The binder covered a surface of strands and loops on a KTSC domain-containing protein from Thiotrichales, where nonpolar side chains lay among acidic and basic ones. It was a 116-residue nanobody, numbered here sequentially, like the target, rather than by an antibody scheme. All structures and binding outcomes below were computed, not measured.

Target sequence: MQYYQNLSGKSGVSTYAVSDDAILVEFRSGATYLYTEAQVGKANFSAMQALAKQGKGLSSFIARQVRKTFMKKFV

Starting nanobody: QVQLQESGGGLVQAGGSLRLSCVASGRTISDDLMVWFRQAPGKERKFVAAIRRGDTADAESVKGRFTISRDNAKNTVHLQMNSLKPEDTAVYYCHSLDTYTSRHYWGKGTQVTVSS

A model of the two together, with the target as the first chain:
């Protein structure tokens, strides 16, 4: 997992880990979500990878475009 | 001081099996999100498998071949790797996330080499 830069200062995302076909996103609430390219689609997955690395916009993108299309929630 | 120590790596022929272990000291990991990552030469560190309590998830590339498990009595997480392929060659890292404090701990890694 890598620390999310949180350039806005207001994101609920804490850390992330990226692979070729999956993204783990840990939120400050303690929940960690696994998203896969198969679940979210190629376009959304590419956007999530880019936003995670940029450190801005990931949580709002998830809320608007991905919503509950995760593969697994860990609590 | 918290330490994660991986073991069980080595050289194996394609189609073979290895069992990786990650033993923790300095804290109890039974409630942690435990994650295996791997890093092939010249590549990014990639997600392999995760476990928290009884919930597991696997990367698509290892699904059906790798199984993550935990032994809380030994403060240990395992990765059973079956049907190994040359593309599984990497350094495998154990990672612990303390979900209460969001602190992260990393092992030093163990080399897995799969020959054709």
């Amino acid at each position: 997992m890598q620390y999310y830069q949180n350039l806005s200062g207001k994101s609920g995302v804490s850390t992330y880990a990226v692979s070729d076909d999956a993204i783990l996103v840990e939120f400050r609430s303690g929940a960690t979500y696994l998203y896969t390219e198969a679940q979210v689609g190629k376009a959304n997955f590419s956007a999530m990878q880019a936003l995670a690395k940029q450190g801005k916009g990931l949580s709002s993108f998830i809320a608007r475009q991905v919503r509950k299309t995760f593969m697994k929630k860990f609590v | 001081q918290v330490q994660l120590q991986e073991s069980g790596g080595g050289l194996v022929q394609a189609g073979g099996s290895l069992r990786l272990s990650c033993v923790a000291s300095g804290r109890t990991i039974s409630d942690d999100l435990m994650v295996w990552f791997r890093q092939a030469p010249g590549k990014e560190r990639k997600f392999v498998a995760a476990i928290r309590r009884g919930d597991t998830a696997d990367a698509e590339s290892v699904k059906g071949r790798f199984t993550i498990s935990r032994d809380n009595a030994k403060n240990t997480v395992h990765l059973q790797m079956n049907s190994l392929k040359p593309e599984d060659t990497a350094v495998y890292y154990c990672h612990s996330l303390d979900t209460y404090t969001s602190r992260h701990y990393w092992g030093k890694g163990t080399q897995v080499t799969v020959s054709s």

The starting design, which served as the first lead, used its framework as well as its loops. Binder F47 rested against target A22, L24 and L34, while binder E44 and K46 formed salt bridges with target K53 and D20, respectively. CDR2 lay along target K72, F74 and V75, and CDR3 reached target M1, Y3, T15 and E26. Each round applied mutations to the best nanobody so far, the current lead.

With D55->E/L97->E in place in round 1, the binder was predicted to match the current lead. In CDR2, the longer E55 kept the salt bridge to target K72 and the contact with F74. In CDR3, E97 added a hydrogen bond to target T32 but set a negative charge beside target E26, effects that may have cancelled. Neither mutation was kept.

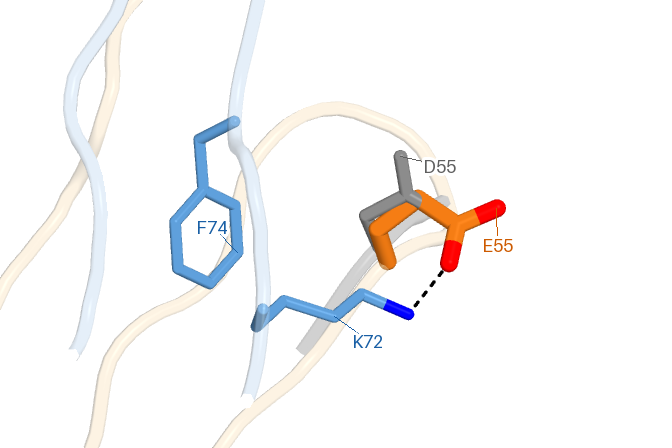
D55->E is shown near target K72 and F74, with the old side chain gray, the new one orange and target residues blue. Throughout, dashed lines are the polar contacts of just the one model drawn; the text counts only contacts that most of the models share.

In round 2, the T56->K/D58->S variant's predicted engagement with the target remained steady. Both CDR2 positions were peripheral before and after, with 56 grazing target K72 and F74 and 58 grazing target M71. That probably explained why changing their charges mattered little, and the lead stayed the same.

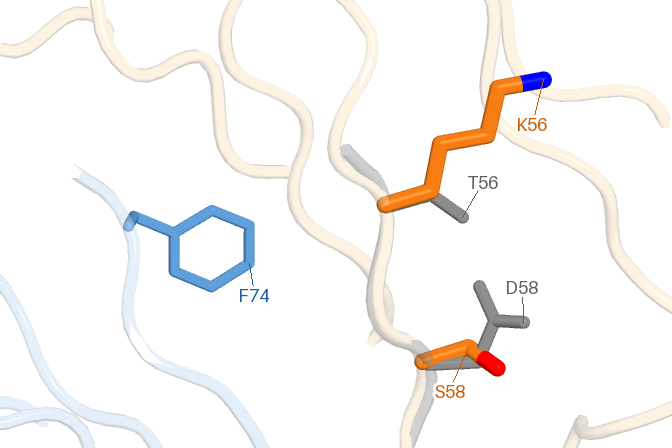
T56->K/D58->S is shown with target F74.

In round 3, R52->D/D55->H lowered predicted binding sharply. Binder R52 had lain against target V75 and hydrogen-bonded to its backbone, while binder D55 had paired with target K72. The variant could not be placed on the target with confidence, so its contacts were unknown. Both CDR2 mutations changed the charge, and neither could be blamed individually. The pair was dropped.

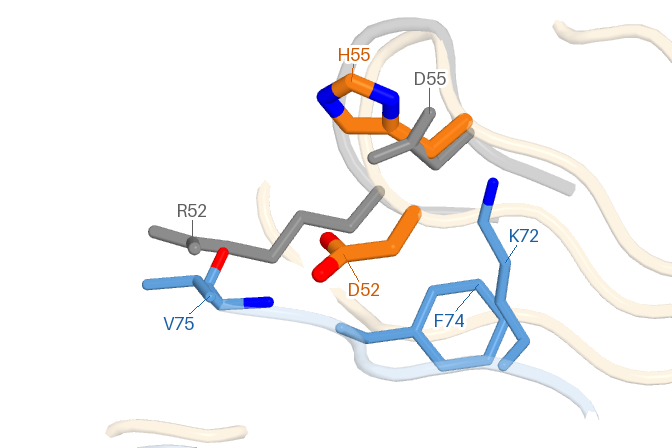
R52->D/D55->H is shown with target K72, F74 and V75.

Round 4 tried R52->N/S102->F, which was expected to come out far behind the current lead. Asparagine shortened the side chain that had reached target V75, and phenylalanine added bulk in CDR3, where serine had only brushed target Y3 and E26. No reliable complex emerged to show which mattered, and both were discarded.

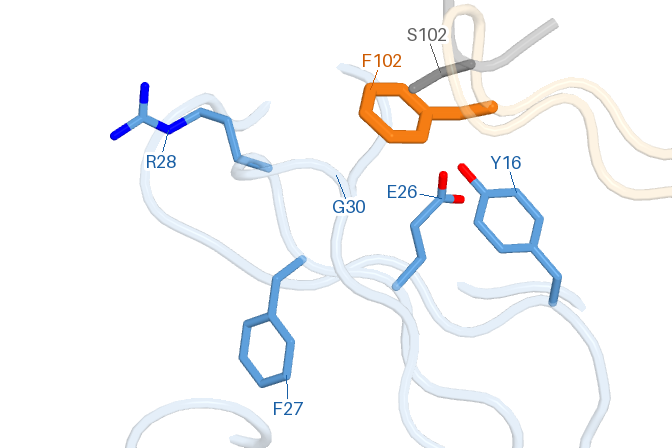
S102->F is shown near target Y16, E26, F27, R28 and G30.

R52->G, in round 5, appeared highly beneficial to predicted binding. Glycine gave up the arginine's contacts with target V75 and only skimmed F74, and the salt bridge from binder D55 to target K72 also disappeared, as did binder H104's contact with target M1. The gains came in the framework: binder F37 met target S19, and binder R45 and F47 made backbone hydrogen bonds with target D20 and D21, respectively.

Removing the side chain, or making the backbone more flexible, may have let the nanobody settle against this target loop. A residue with visible contacts could evidently still be worth replacing. This variant became the current lead.

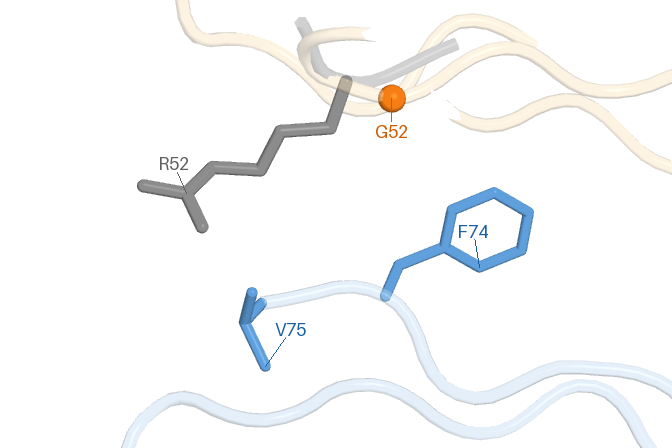
R52->G is shown beside target F74 and V75.

When D55->N/A57->Y was assessed in round 6, the variant was predicted to bind more strongly than the current lead. N55 lay against target K72 and F74, as the aspartate had. The alanine at 57 had touched only target K72, whereas the tyrosine contacted A22, L34 and F74 and hydrogen-bonded to S19 and D21. An aromatic ring with a polar tip suited a nonpolar patch bordered by polar groups, although the two mutations were not tested separately.

The nanobody also shifted, regaining the salt bridge from its E44 to target K53 and losing the backbone bond from its R45 to target D20. Both mutations were carried forward.

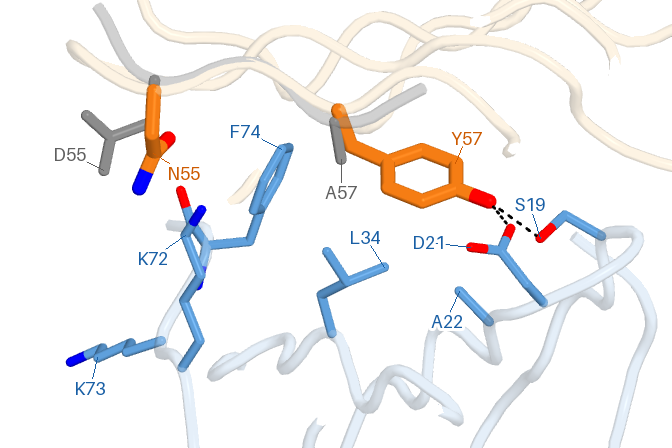
D55->N/A57->Y is shown with target S19, D21, A22, L34 and K72 to F74, the old binder laid onto the new pose.

With G52->Y in place in round 7, the binder was predicted to underperform the current lead by a wide margin. Glycine had lightly touched target F74 and V75, but the tyrosine variant found no dependable placement. Despite those nonpolar neighbours, the position seemed to need glycine's small size or flexibility in this lead, and G52 stayed.

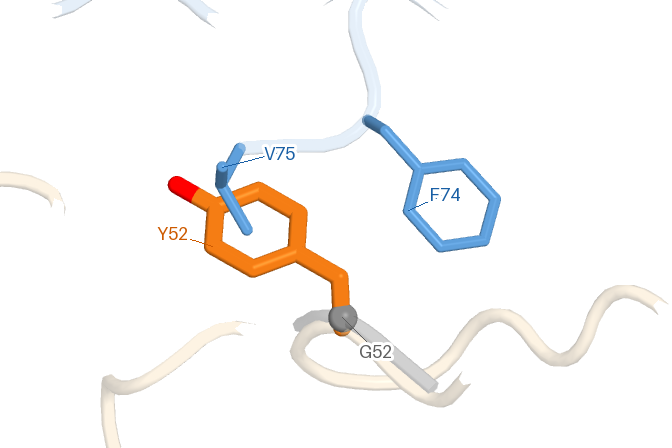
G52->Y is shown near target F74 and V75, the variant laid onto the earlier pose.

In round 8, the G52->Y/S102->L variant's predicted engagement faded severely. Besides replacing the glycine, it removed a hydrogen bond that binder S102 now made to target E26. Its position on the target was uncertain, and it was set aside. Because the tyrosine alone had been so damaging, the round revealed little about the leucine.

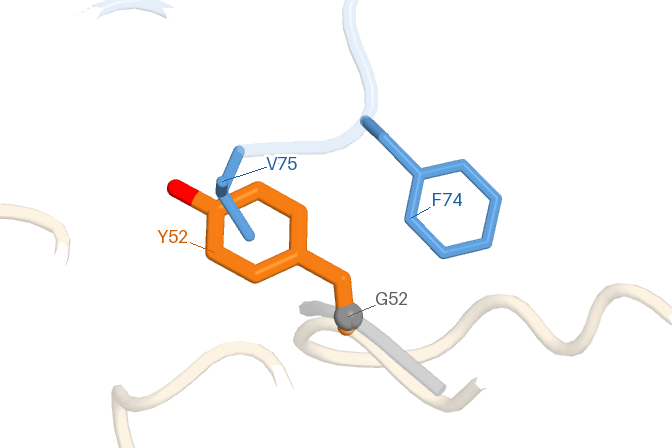
G52->Y is shown with target F74 and V75, the double variant overlaid on the earlier pose.

In round 9, G52->Y/L97->R greatly lowered predicted binding. The nanobody moved, bringing its Y52 against target T36 and losing the contacts of its L33 and T99 with target T32 and V75. Leucine at 97 had rested on target E26, but the arginine only grazed F70. The variant was rejected, though the tyrosine could have accounted for the loss by itself.

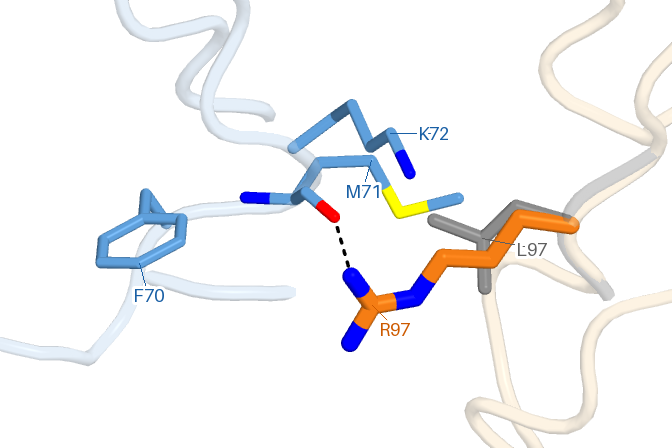
L97->R is shown near target F70, M71 and K72, the old binder laid onto the new pose.

Round 10 tried S102->L alone, and it was expected to come out far behind the current lead. Leucine could not replace the serine's hydrogen bond to target E26, and no trustworthy complex was obtained. Leaving that acid without its polar partner was a plausible cause, so the lead kept its serine.

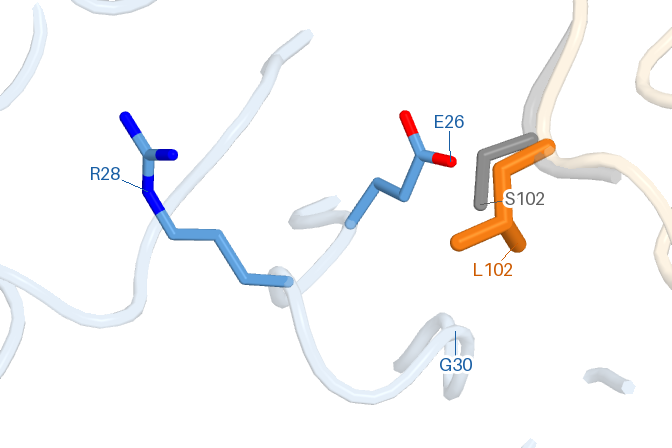
S102->L is shown near target E26, R28 and G30, the variant laid onto the earlier pose.

G52->R/S102->L, in round 11, appeared very detrimental to predicted binding. Restoring the original arginine near target F74 and V75 did not make up for the leucine beside target E26, and the binding arrangement remained unresolved. Earlier rounds had disfavored each residue separately, and neither was adopted here.

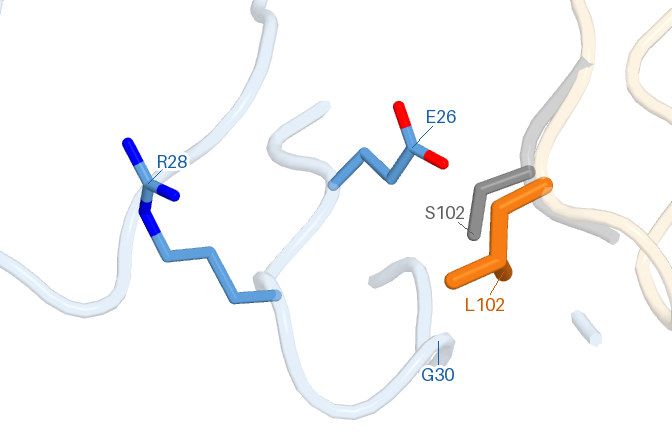
S102->L is shown with target E26, R28 and G30, the double variant overlaid on the earlier pose.

When G52->Y/A59->L was assessed in round 12, the variant was predicted to bind far less strongly than the current lead. Binder A59, in CDR2, had sat at the fringe of target S19 and D21. With no credible placement and the tyrosine present again, the effect of enlarging it could not be judged. The lead was unchanged.

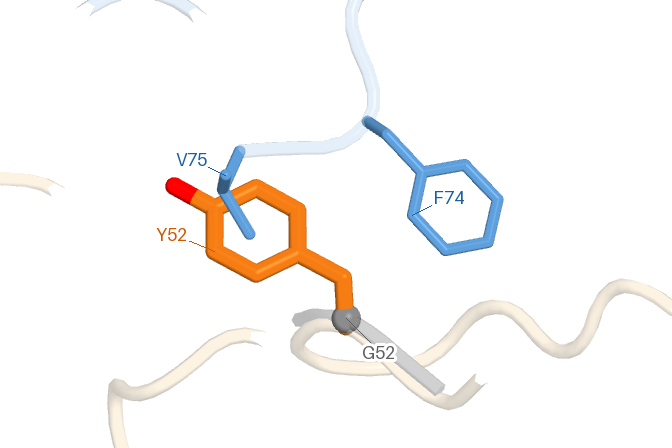
G52->Y is shown beside target F74 and V75, with this variant superposed on the earlier pose.

With G54->S/N55->D in place in round 13, the binder was predicted to fall well short of the current lead. Position 54 made no lasting target contact as either residue. D55 restored the salt bridge to target K72 but left F74, while binder Y57 and K46 lost touch with target S19, and Y57 picked up T36.

The salt bridge may have drawn CDR2 away from better contacts, or serine may have restricted a turn that needed glycine. Either way, the added charge pair did not make a better design, and both mutations were dropped.

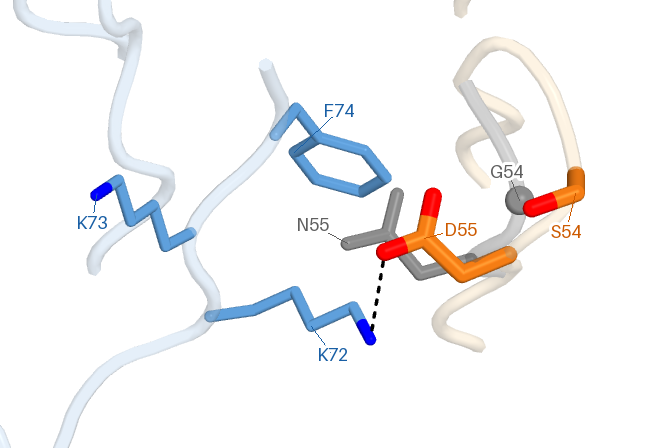
G54->S/N55->D is shown with target K72, K73 and F74, the old binder laid onto the new pose.

In round 14, the S102->I variant's predicted engagement faded steeply. Like leucine, isoleucine had no hydroxyl to offer target E26, and it too gave no convincing complex. The result supported the idea that this acid needed a polar partner, and S102 was retained.

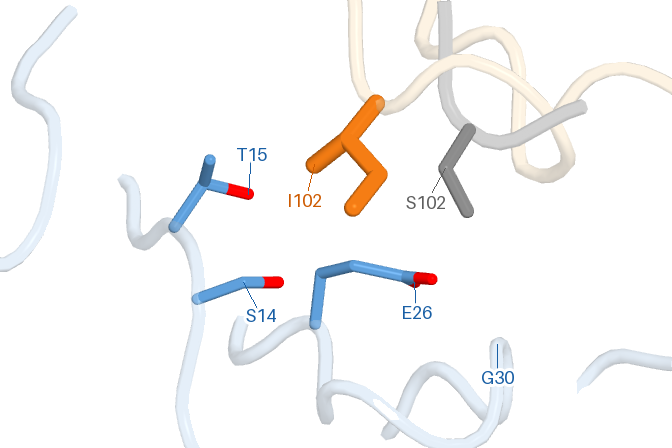
S102->I is shown near target S14, T15, E26 and G30.

In round 15, L33->R/S102->D lowered predicted binding. In CDR1, leucine had touched target T32, F74 and V75; arginine traded V75 for M1 and hydrogen-bonded to T32. Meanwhile, D102 replaced the serine's hydrogen bond with a negative charge close to target E26. Repulsion may have outweighed the new contacts, though the arginine's own effect was unknown. The pair was not kept.

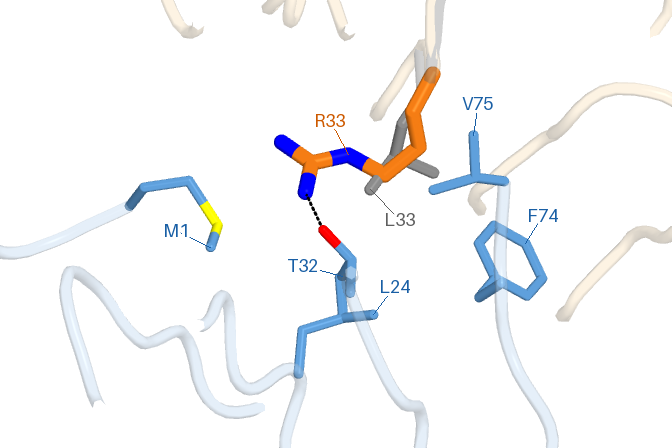
L33->R is shown among target M1, L24, T32, F74 and V75.

Round 16 tried L97->R/S102->L, which was expected to come out ahead of the current lead. Where leucine at 97 had simply rested on target E26, arginine formed a salt bridge with it and hydrogen-bonded to target T32 and the backbone of G30. L102 gave up the serine's bond to E26 and settled against G30. Binder L33 and T99 lost their contacts with target T32 and V75.

The leucine that had fared so poorly alone was now accommodated, probably because R97 took over as the partner of E26. Since L97->R was never tried alone, it was unclear whether the leucine helped or was merely tolerated. This variant became the current lead.

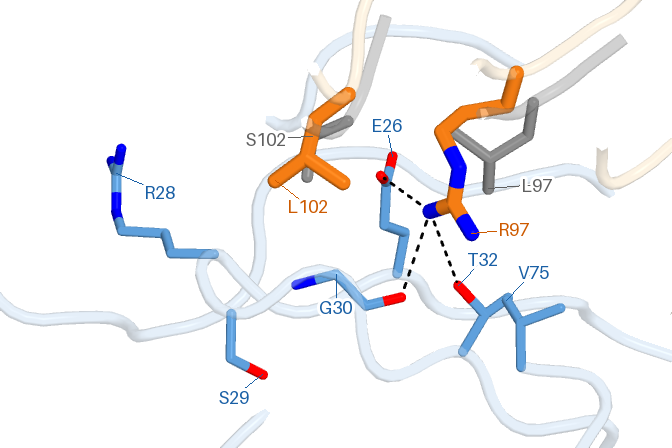
L97->R/S102->L is shown with target E26, R28, S29, G30, T32 and V75.

N55->H/Y57->F, in round 17, appeared detrimental to predicted binding. H55 stayed against target F74 but lacked the hydrogen bond that N55 now made to the backbone of target K73. F57 still contacted target A22, L34 and F74, yet without a hydroxyl it lost the bonds to S19 and D21. Binder F47 also parted from target L34. The results suggested that nonpolar contact alone was not enough at these two positions, though their shares could not be separated. The lead stood.

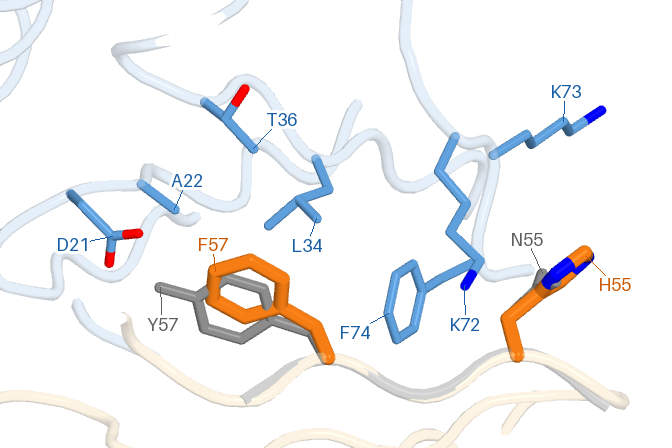
N55->H/Y57->F is shown with target D21, A22, L34, T36 and K72 to F74.

The best design overall was therefore the one from round 16, carrying R52->G/D55->N/A57->Y/L97->R/S102->L. It was predicted to bind far better than the starting nanobody, with a confidently modelled interface.

Final nanobody: QVQLQESGGGLVQAGGSLRLSCVASGRTISDDLMVWFRQAPGKERKFVAAIGRGNTYDAESVKGRFTISRDNAKNTVHLQMNSLKPEDTAVYYCHSRDTYTLRHYWGKGTQVTVSS

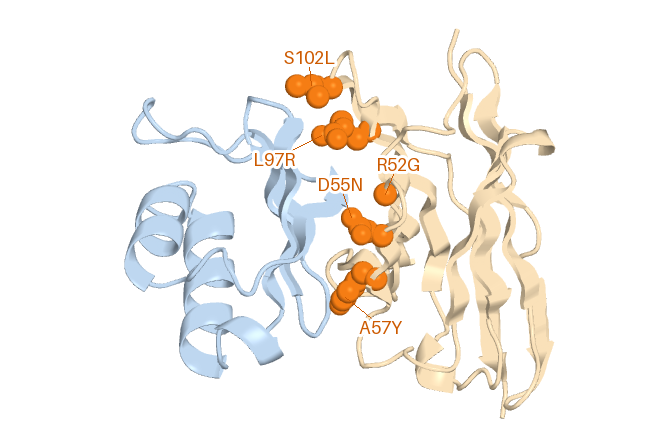
The final complex is shown with the target pale blue, the binder pale orange and the side chains that differ from the start as orange spheres.

Taken together, the predictions favored a binder that combined nonpolar cover with well-placed polar partners. The framework, never mutated, supplied much of the interface: F47 spread over target A17 to S19, A22 to L24 and L34, while K46 and E44 paired with target D20 and K53. In CDR2, the favored residues were glycine at 52, asparagine at 55 to reach the backbone of target K73, and tyrosine at 57 to cover target A22, L34 and F74 while bonding to S19 and D21. In CDR3, target E26 seemed to need a hydrogen-bond donor or a positive charge, supplied by serine at 102 or, in the best design, by arginine at 97 alongside leucine at 102.

The predictions argued against bulk at binder position 52 and against a nonpolar residue at 102 without another partner for target E26. Variants that placed an acid beside E26, removed the hydroxyl at 57 or restored the salt bridge to target K72 brought no gain, although each carried a second mutation.